Mutating an antibody against an IS3/IS911 family transposase

The target was a bacterial IS3/IS911 family transposase, possibly just one domain of it: MGEAKRKTYAAAFKAKVALEAIRGVKTVNEIGQEHGVHPVQVGQWKKEILEHAGTLFETKRGRETCG

The starting antibody Fv, with its heavy chain (HC) and light chain (LC) each numbered sequentially, was: VH: EVQLVESGGGVVQPGGSLRLSCAASGFTFSDHNMHWVRQAPGKGLEWVSVIIVDGDSTYYADSVKGRFSISRDDSKNSLYLQMNSLRTEDTALYYCAKEEGNGYYGPGDNFNVLDVWGQGTTVTVSS VL: QSVLTQPPSASGTPGQRVTISCSGSSSDVGDYRANWYQQLPGTAPKLLIYSNNNRPSGVPDRFSGSKSGTSASLAISGLQSEDEADYYCAAADVDGYLVFGGGTKLTVL

Predicted structure:
Amino acid sequence: MGEAKRKTYAAAFKAKVALEAIRGVKTVNEIGQEHGVHPVQVGQWKKEILEHAGTLFETKRGRETCG
Amino acid sequence: EVQLVESGGGVVQPGGSLRLSCAASGFTFSDHNMHWVRQAPGKGLEWVSVIIVDGDSTYYADSVKGRFSISRDDSKNSLYLQMNSLRTEDTALYYCAKEEGNGYYGPGDNFNVLDVWGQGTTVTVSS
Amino acid sequence: QSVLTQPPSASGTPGQRVTISCSGSSSDVGDYRANWYQQLPGTAPKLLIYSNNNRPSGVPDRFSGSKSGTSASLAISGLQSEDEADYYCAAADVDGYLVFGGGTKLTVL
Repeated sequence: MGEAKRKTYAAAFKAKVALEAIRGVKTVNEIGQEHGVHPVQVGQWKKEILEHAGTLFETKRGRETCG
Repeated sequence: EVQLVESGGGVVQPGGSLRLSCAASGFTFSDHNMHWVRQAPGKGLEWVSVIIVDGDSTYYADSVKGRFSISRDDSKNSLYLQMNSLRTEDTALYYCAKEEGNGYYGPGDNFNVLDVWGQGTTVTVSS
Repeated sequence: QSVLTQPPSASGTPGQRVTISCSGSSSDVGDYRANWYQQLPGTAPKLLIYSNNNRPSGVPDRFSGSKSGTSASLAISGLQSEDEADYYCAAADVDGYLVFGGGTKLTVL
């Protein structure tokens, strides 16, 4: 059993998981099981990448977060 | 034995606030994701919120997002739900529920298995 | 309407086998793992079946679950009067939120 500790995910890992969810071949549940990530987090990362994809093409002065 | 006991329910007017508490015992509280689930009178179950052990990440149903805040205090084995800007449709029996497992998952592990529930605390929002 | 659809009611006589369906769609839930909860009148829900077909300790083996695609089923064999309750299926939706079916009221005649 793992110990109860805080878990942080690398940005590249979150992006990979989110892109898998966006492709739609696997469900959020399947992706969560494969990567050891709770489905609610997979769903949130999918939403974040979809909402903020445009920031990759902005200058830093023009960057805004989407709610 | 594993127990969850909710408290803090009551009668409030629309726009009001309440804070619900859930006292946990009989298990290592800090190892488990914790949920709030509600049930309006005569209706089915509706998931409200979860707090994940990975750094206390919090997630909410769209119906409560921005108004409710889930939190935990592991030193007190307690879960909380701060409910603000209450509406009549928030009237329900609110359950605290423990998720099975220790928050770390491998292939074949299960998610969202709510293996222990409290008896609920009643929230009534009426003018 | 609920993302997971259950019949609002079901009935049987003691000793019979009764099934309760839980239907999702690929657009709303995809291929999911179903959990089932029993709610006896005036009580909190209790975990009955998890991950489609597993029974927690203390749940009688006359309760069983199955799933094919986006359709899950709870079966109760050897129906008893104390099985009269509301039954809910549950899963994560395509956005990762936990959702419950609308519930099925089981009456033992």

All structures and binding outcomes here were computed, and none was measured.

The first candidate carried HC V50A and V53P. V50 had grazed target V40, and V53 had grazed target K5 and R6. Next to the starting design, this variant was predicted to bind worse. It gave no reliable pose, so I could only speculate that a smaller side chain and a rigid proline unsettled CDR-H2.

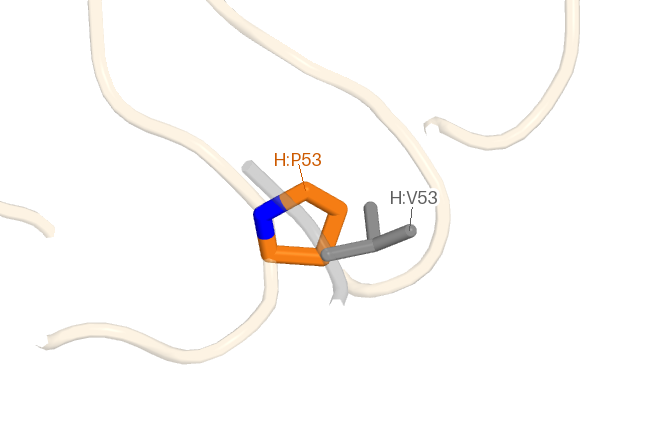
HC V53P, with no target residue near enough to draw; close-ups show old side chains in gray, new ones in orange and target residues in blue. These views use one predicted model apiece and draw its polar contacts as dashes; the discussion ignores those that don't recur across predictions.

The next candidate combined HC D56E, HC Y105S and LC D95T. D56 had brushed target R6, Y105 had rested against target G36 and H38, and D95 had skimmed target P39, G43 and Q44. According to the structural model, binding was about unchanged, and the starting design stayed. S105 made a backbone hydrogen bond to target K7, the other two remained peripheral, and HC D54 lost its hydrogen bond to target Q41. Gains and losses may have cancelled.

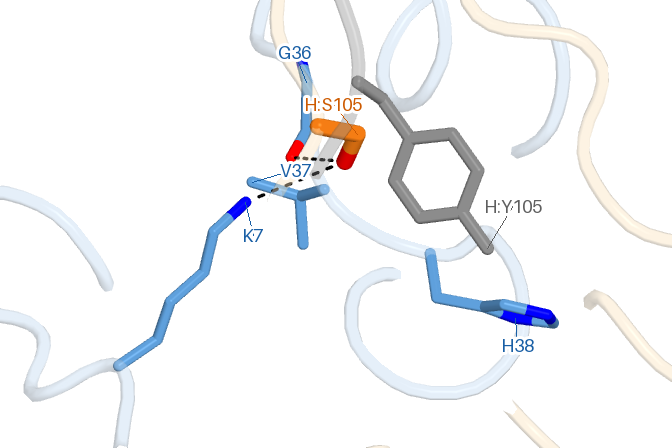
HC Y105S with target K7, G36, V37 and H38.

Then came HC G55E, HC D56G and LC G30R. Both HC residues had lain at the fringe of target R6, and LC G30 had just reached target T27. I'd call this a predicted winner for binding, and it became the best design so far. E55 paired backbone to backbone with target K7, packed against T8 and Y9, hydrogen-bonded to the Y9 backbone and formed a salt bridge with K14. G56 made no lasting contact, while LC R30 leaned on target T27. The glutamate, long enough to reach a lysine of opposite charge, seemed the likeliest contributor, though it was not tested alone.

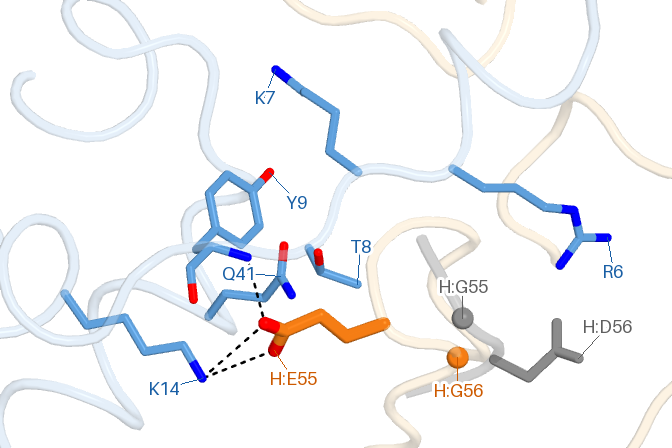
HC G55E and D56G with target R6, K7, T8, Y9, K14 and Q41.

HC N102S, Y105H and N112A followed. N102 had grazed target K5, Y105 had touched target G36 and made a backbone hydrogen bond to K7, and N112 had hydrogen-bonded to target H38. Incorporating these mutations was expected to reduce affinity, so they were dropped. H105 kept the backbone bond but lost the packing, S102 fell out of contact, and A112 could not hydrogen-bond through its side chain. Losing grip around G36 and H38 was a plausible cause.

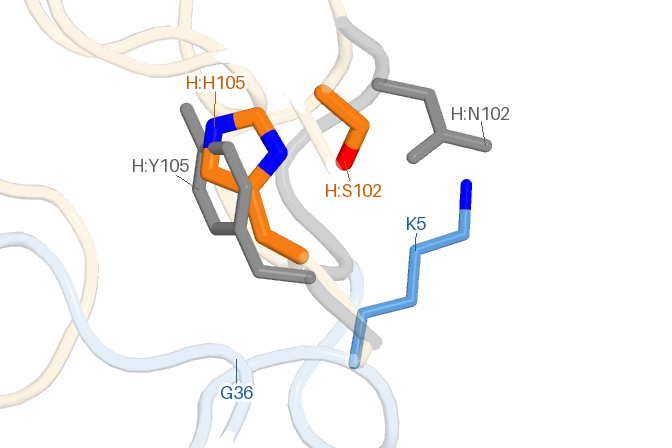
HC Y105H and N102S with target K5 and G36.

Another candidate paired HC N33D with I52L. N33 had sat at the edge of target H38, and I52 had packed against H38 and V40. Under these mutations, modelled binding was better, and both were carried forward. L52 now lay against target H38 and Q41, while D33 still only brushed H38. Leucine's different branching may have fitted better, or the acid may have suited the nearby histidine, but the contacts did not clearly explain the gain.

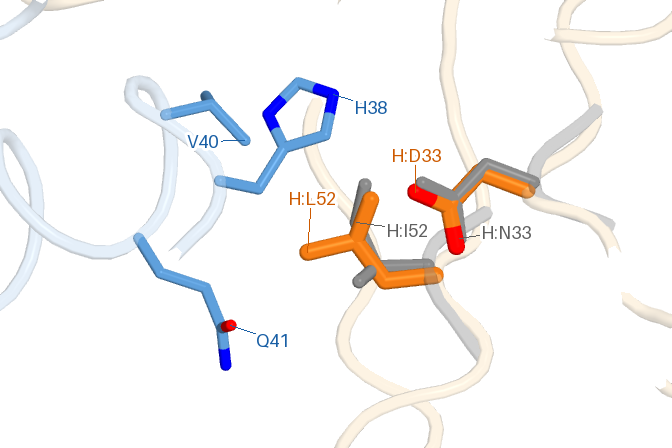
HC I52L and N33D with target H38, V40 and Q41.

Next were HC D31P, HC F111Y and LC N53S. D31 had grazed target K5, F111 had covered target Q33 and G36 through P39, and N53 had no regular contact. Predicted affinity stood below that of the best design so far, and none was kept. Y111 retained most of the packing and added hydrogen bonds to the backbone of target G32 and V37, while P31 and S53 stayed clear of the target. The contacts left the decline unexplained.

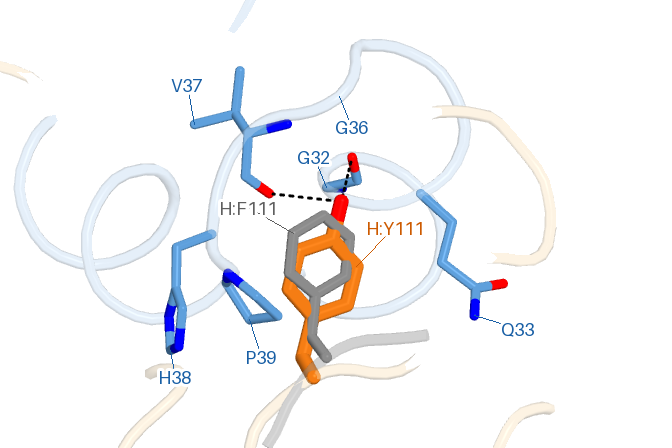
HC F111Y with target G32, Q33, G36, V37, H38 and P39.

The following candidate held HC S30Q, LC R30S and LC G96Q. HC S30 had been out of contact, LC R30 had rested on target T27, and G96 had lain lightly against target V28, P39 and V40. Next to the best design so far, it was predicted to bind far worse and was discarded. None of the new residues held a contact, and HC L52 and Y59 lost their packing on target H38 and Q41, respectively. Perhaps glutamine could not fit where glycine had been and displaced the target, although losing the arginine could also have mattered.

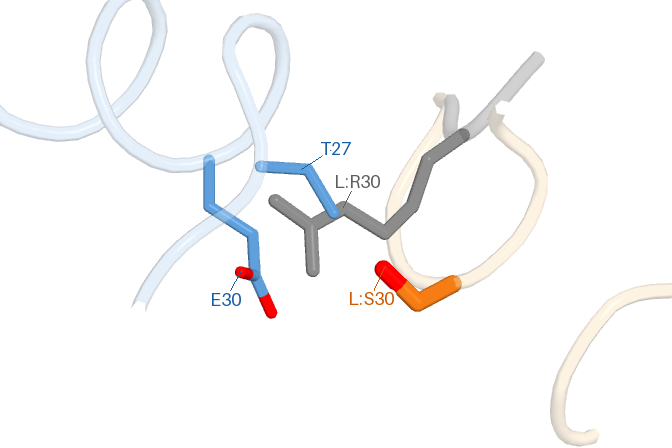
LC R30S with target T27 and E30, the old binder laid onto the new pose.

HC D31W, L52H and Y59N came next. D31 had brushed target K5, L52 had packed against target H38 and Q41, and Y59 against target V40, Q41 and Q44. According to the model, binding decreased sharply, and the candidate was rejected. No dependable pose emerged. I suspected the cost of making two packing residues more polar at once, without being able to clear the bulky tryptophan.

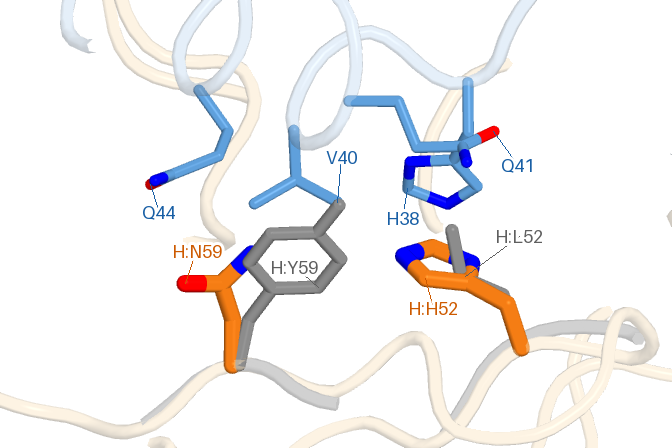
HC L52H and Y59N with target H38, V40, Q41 and Q44, the variant laid onto the earlier design's pose.

Then HC D33Q and Y59H were combined with LC D95T. D33 had just reached target H38, Y59 had spanned target V40, Q41 and Q44, and D95 had skimmed target V28, P39, V40 and G43. I'd call this a predicted loser for binding, and it was set aside. Q33 of the HC packed against target H38, but HC N112 lost its hydrogen bond there. T95 stayed marginal, and H59 no longer covered target Q41, suggesting that the smaller ring filled this surface less well.

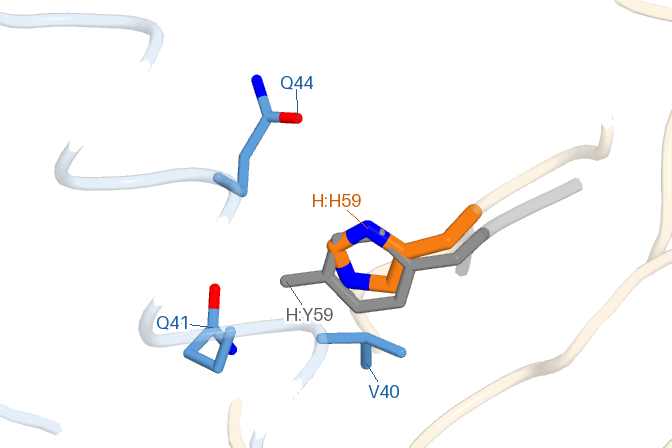
HC Y59H with target V40, Q41 and Q44.

HC D31P and F111Y then appeared as a pair, again replacing the light touch on target K5 and the phenyl ring over target Q33 and G36 through P39. Incorporating them was predicted to reduce affinity, so neither was kept. P31 grazed target A4, and Y111 again bonded to the backbone of target G32 and V37. The earlier decline therefore had not required LC N53S, and extra hydrogen bonds had not guaranteed a gain.

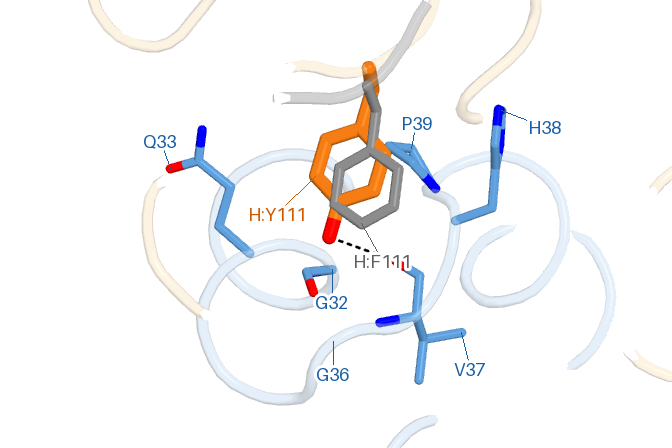
HC F111Y with target G32, Q33, G36, V37, H38 and P39.

The next mutations were HC L52F, Y104R and F111N. L52 had contacted target H38 and Q41, Y104 had lain along target K5, and F111 had covered the patch from target Q33 to P39. Under this set, modelled binding was far worse, and the design stayed as it was. F52 added contact with target V40, but R104 lost touch and N111 retained only target P39. Removing the broad ring at 111 was probably costly, and arginine may have been unwelcome beside the target's basic N-terminal stretch.

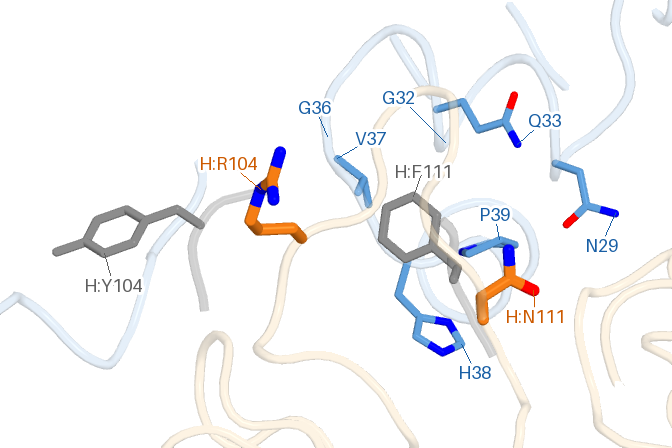
HC F111N and Y104R with target N29, G32, Q33, G36, V37, H38 and P39.

HC E55I and Y105F followed. E55 had engaged target K7, T8, Y9 and K14, and Y105 had rested on target G36. Computed affinity stood below that of the best design so far, and both were dropped. F105 kept its contact, whereas I55 merely brushed target R6 through T8, with no salt bridge or hydrogen bonds. Neighboring HC D54 also let go of target Y9. This supported the idea that the glutamate anchored the loop.

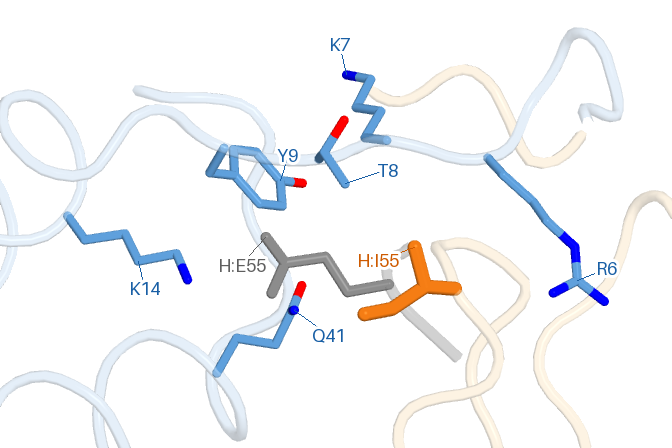
HC E55I with target R6, K7, T8, Y9, K14 and Q41.

Another candidate joined HC D31P, E100A and F111Y. D31 had grazed target K5, E100 had no persistent contact, and F111 had covered target Q33 and G36 through P39. Next to the best design so far, this variant was predicted to bind better, and all three were carried forward. P31 and A100 stayed off the target, while Y111 bonded to the backbone of target G36 and V37 and packed against V37, H38 and P39. Since the other two mutations had lost as a pair, E100A made the difference in this setting. I inferred an indirect effect, perhaps on how CDR-H3 presented the tyrosine.

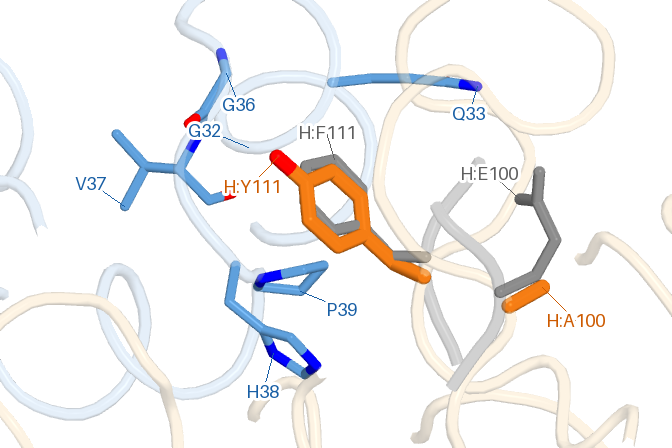
HC F111Y and E100A with target G32, Q33, G36, V37, H38 and P39.

Then came HC N102D and N110T, at two positions without stable target contacts. According to the structural model, they left binding about the same, and they were not adopted. Neither new side chain engaged the target, which probably explained the tolerance.

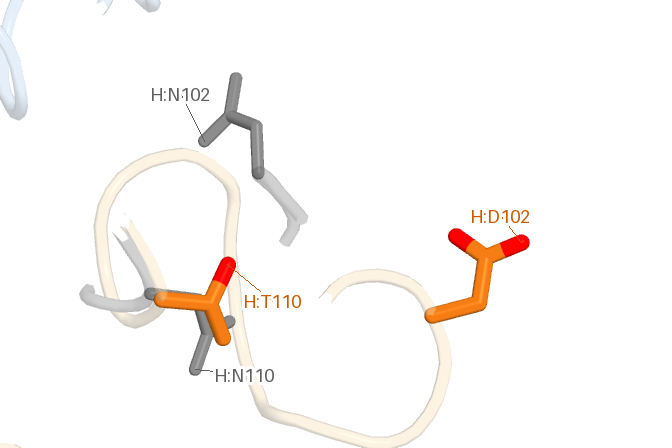
HC N102D and N110T, the old binder laid onto the new pose, with no target residue near enough to draw.

HC Y111F was next combined with LC Y97W. Y111 had bonded to the backbone of target G36 and V37 and packed on V37 through P39, while Y97 had rested on target V40. I'd call this a heavy loser for predicted binding, and it was rejected. F111 packed broadly but lacked the hydroxyl for those bonds, and W97 still contacted V40. Either the missing hydroxyl or the larger tryptophan could have been responsible, especially as phenylalanine had served well in earlier designs.

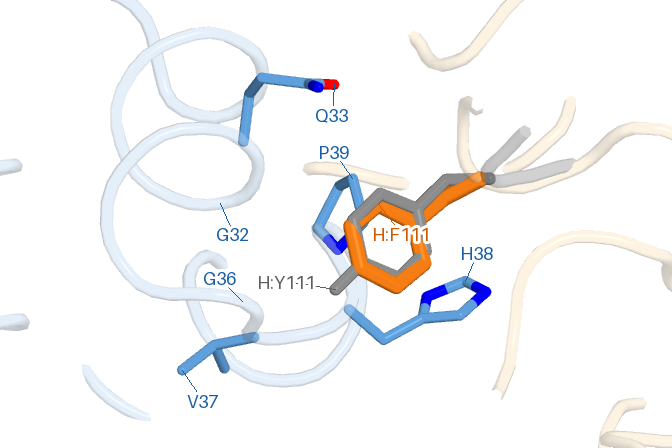
HC Y111F with target G32, Q33, G36, V37, H38 and P39.

HC S57F, Y59M and P107T followed. S57 had hydrogen-bonded to target Q41, Y59 had packed against target V40, Q41 and Q44, and P107 had been out of contact. Incorporating them was expected to reduce affinity, and they were not kept. F57 exchanged the hydrogen bond for packing on those three target residues, M59 lost Q41, and T107 stayed clear. Methionine, like histidine, seemed to cover less than tyrosine, though removing the proline might also have loosened CDR-H3.

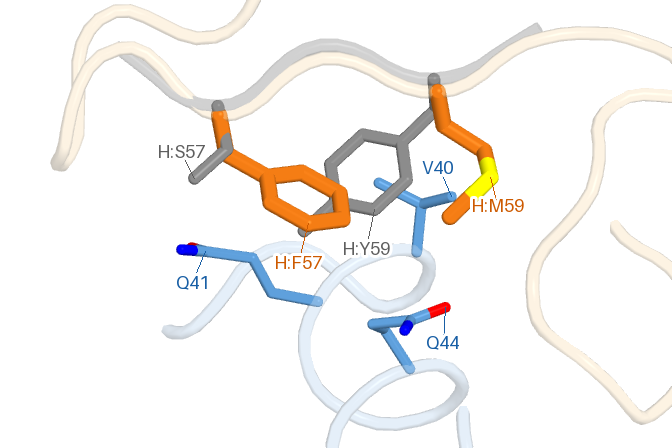
HC Y59M and S57F with target V40, Q41 and Q44.

The best design overall carried HC D31P, N33D, I52L, G55E, D56G, E100A and F111Y, plus LC G30R. It was predicted to bind far better than the start, with moderate confidence in the modelled interface.

Its sequence was: VH: EVQLVESGGGVVQPGGSLRLSCAASGFTFSPHDMHWVRQAPGKGLEWVSVILVDEGSTYYADSVKGRFSISRDDSKNSLYLQMNSLRTEDTALYYCAKEAGNGYYGPGDNYNVLDVWGQGTTVTVSS VL: QSVLTQPPSASGTPGQRVTISCSGSSSDVRDYRANWYQQLPGTAPKLLIYSNNNRPSGVPDRFSGSKSGTSASLAISGLQSEDEADYYCAAADVDGYLVFGGGTKLTVL

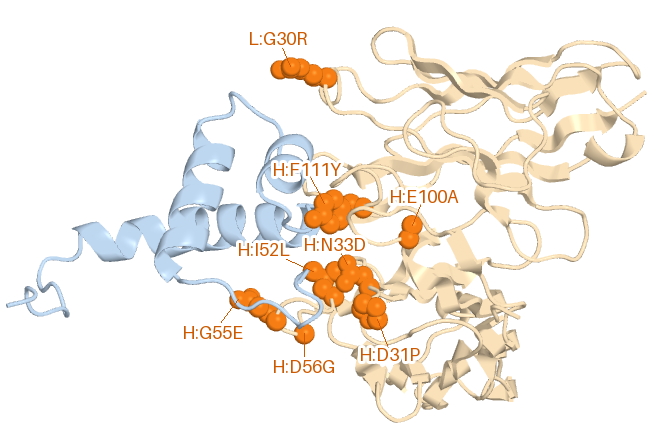
The whole final complex, with the target pale blue, the binder pale orange and side chains that differ from the start as orange spheres.

Taken together, the predictions favored a glutamate at HC 55 reaching target K14, with HC D54 helping to hold target K7 through Y9. Around target H38, V40, Q41 and Q44, they favored leucine at HC 52 and tyrosines at HC 59 and LC 97, with HC S57 hydrogen-bonding to Q41 and HC E99 to H38. Over target G36 through P39, they favored an aromatic ring at HC 111, with tyrosine coming out ahead only alongside alanine at HC 100. Though these mutations were never tested singly, the predictions argued against a hydrophobic replacement for HC E55, smaller side chains at HC 59, a small polar residue at HC 111, and added bulk at LC 96 or 97.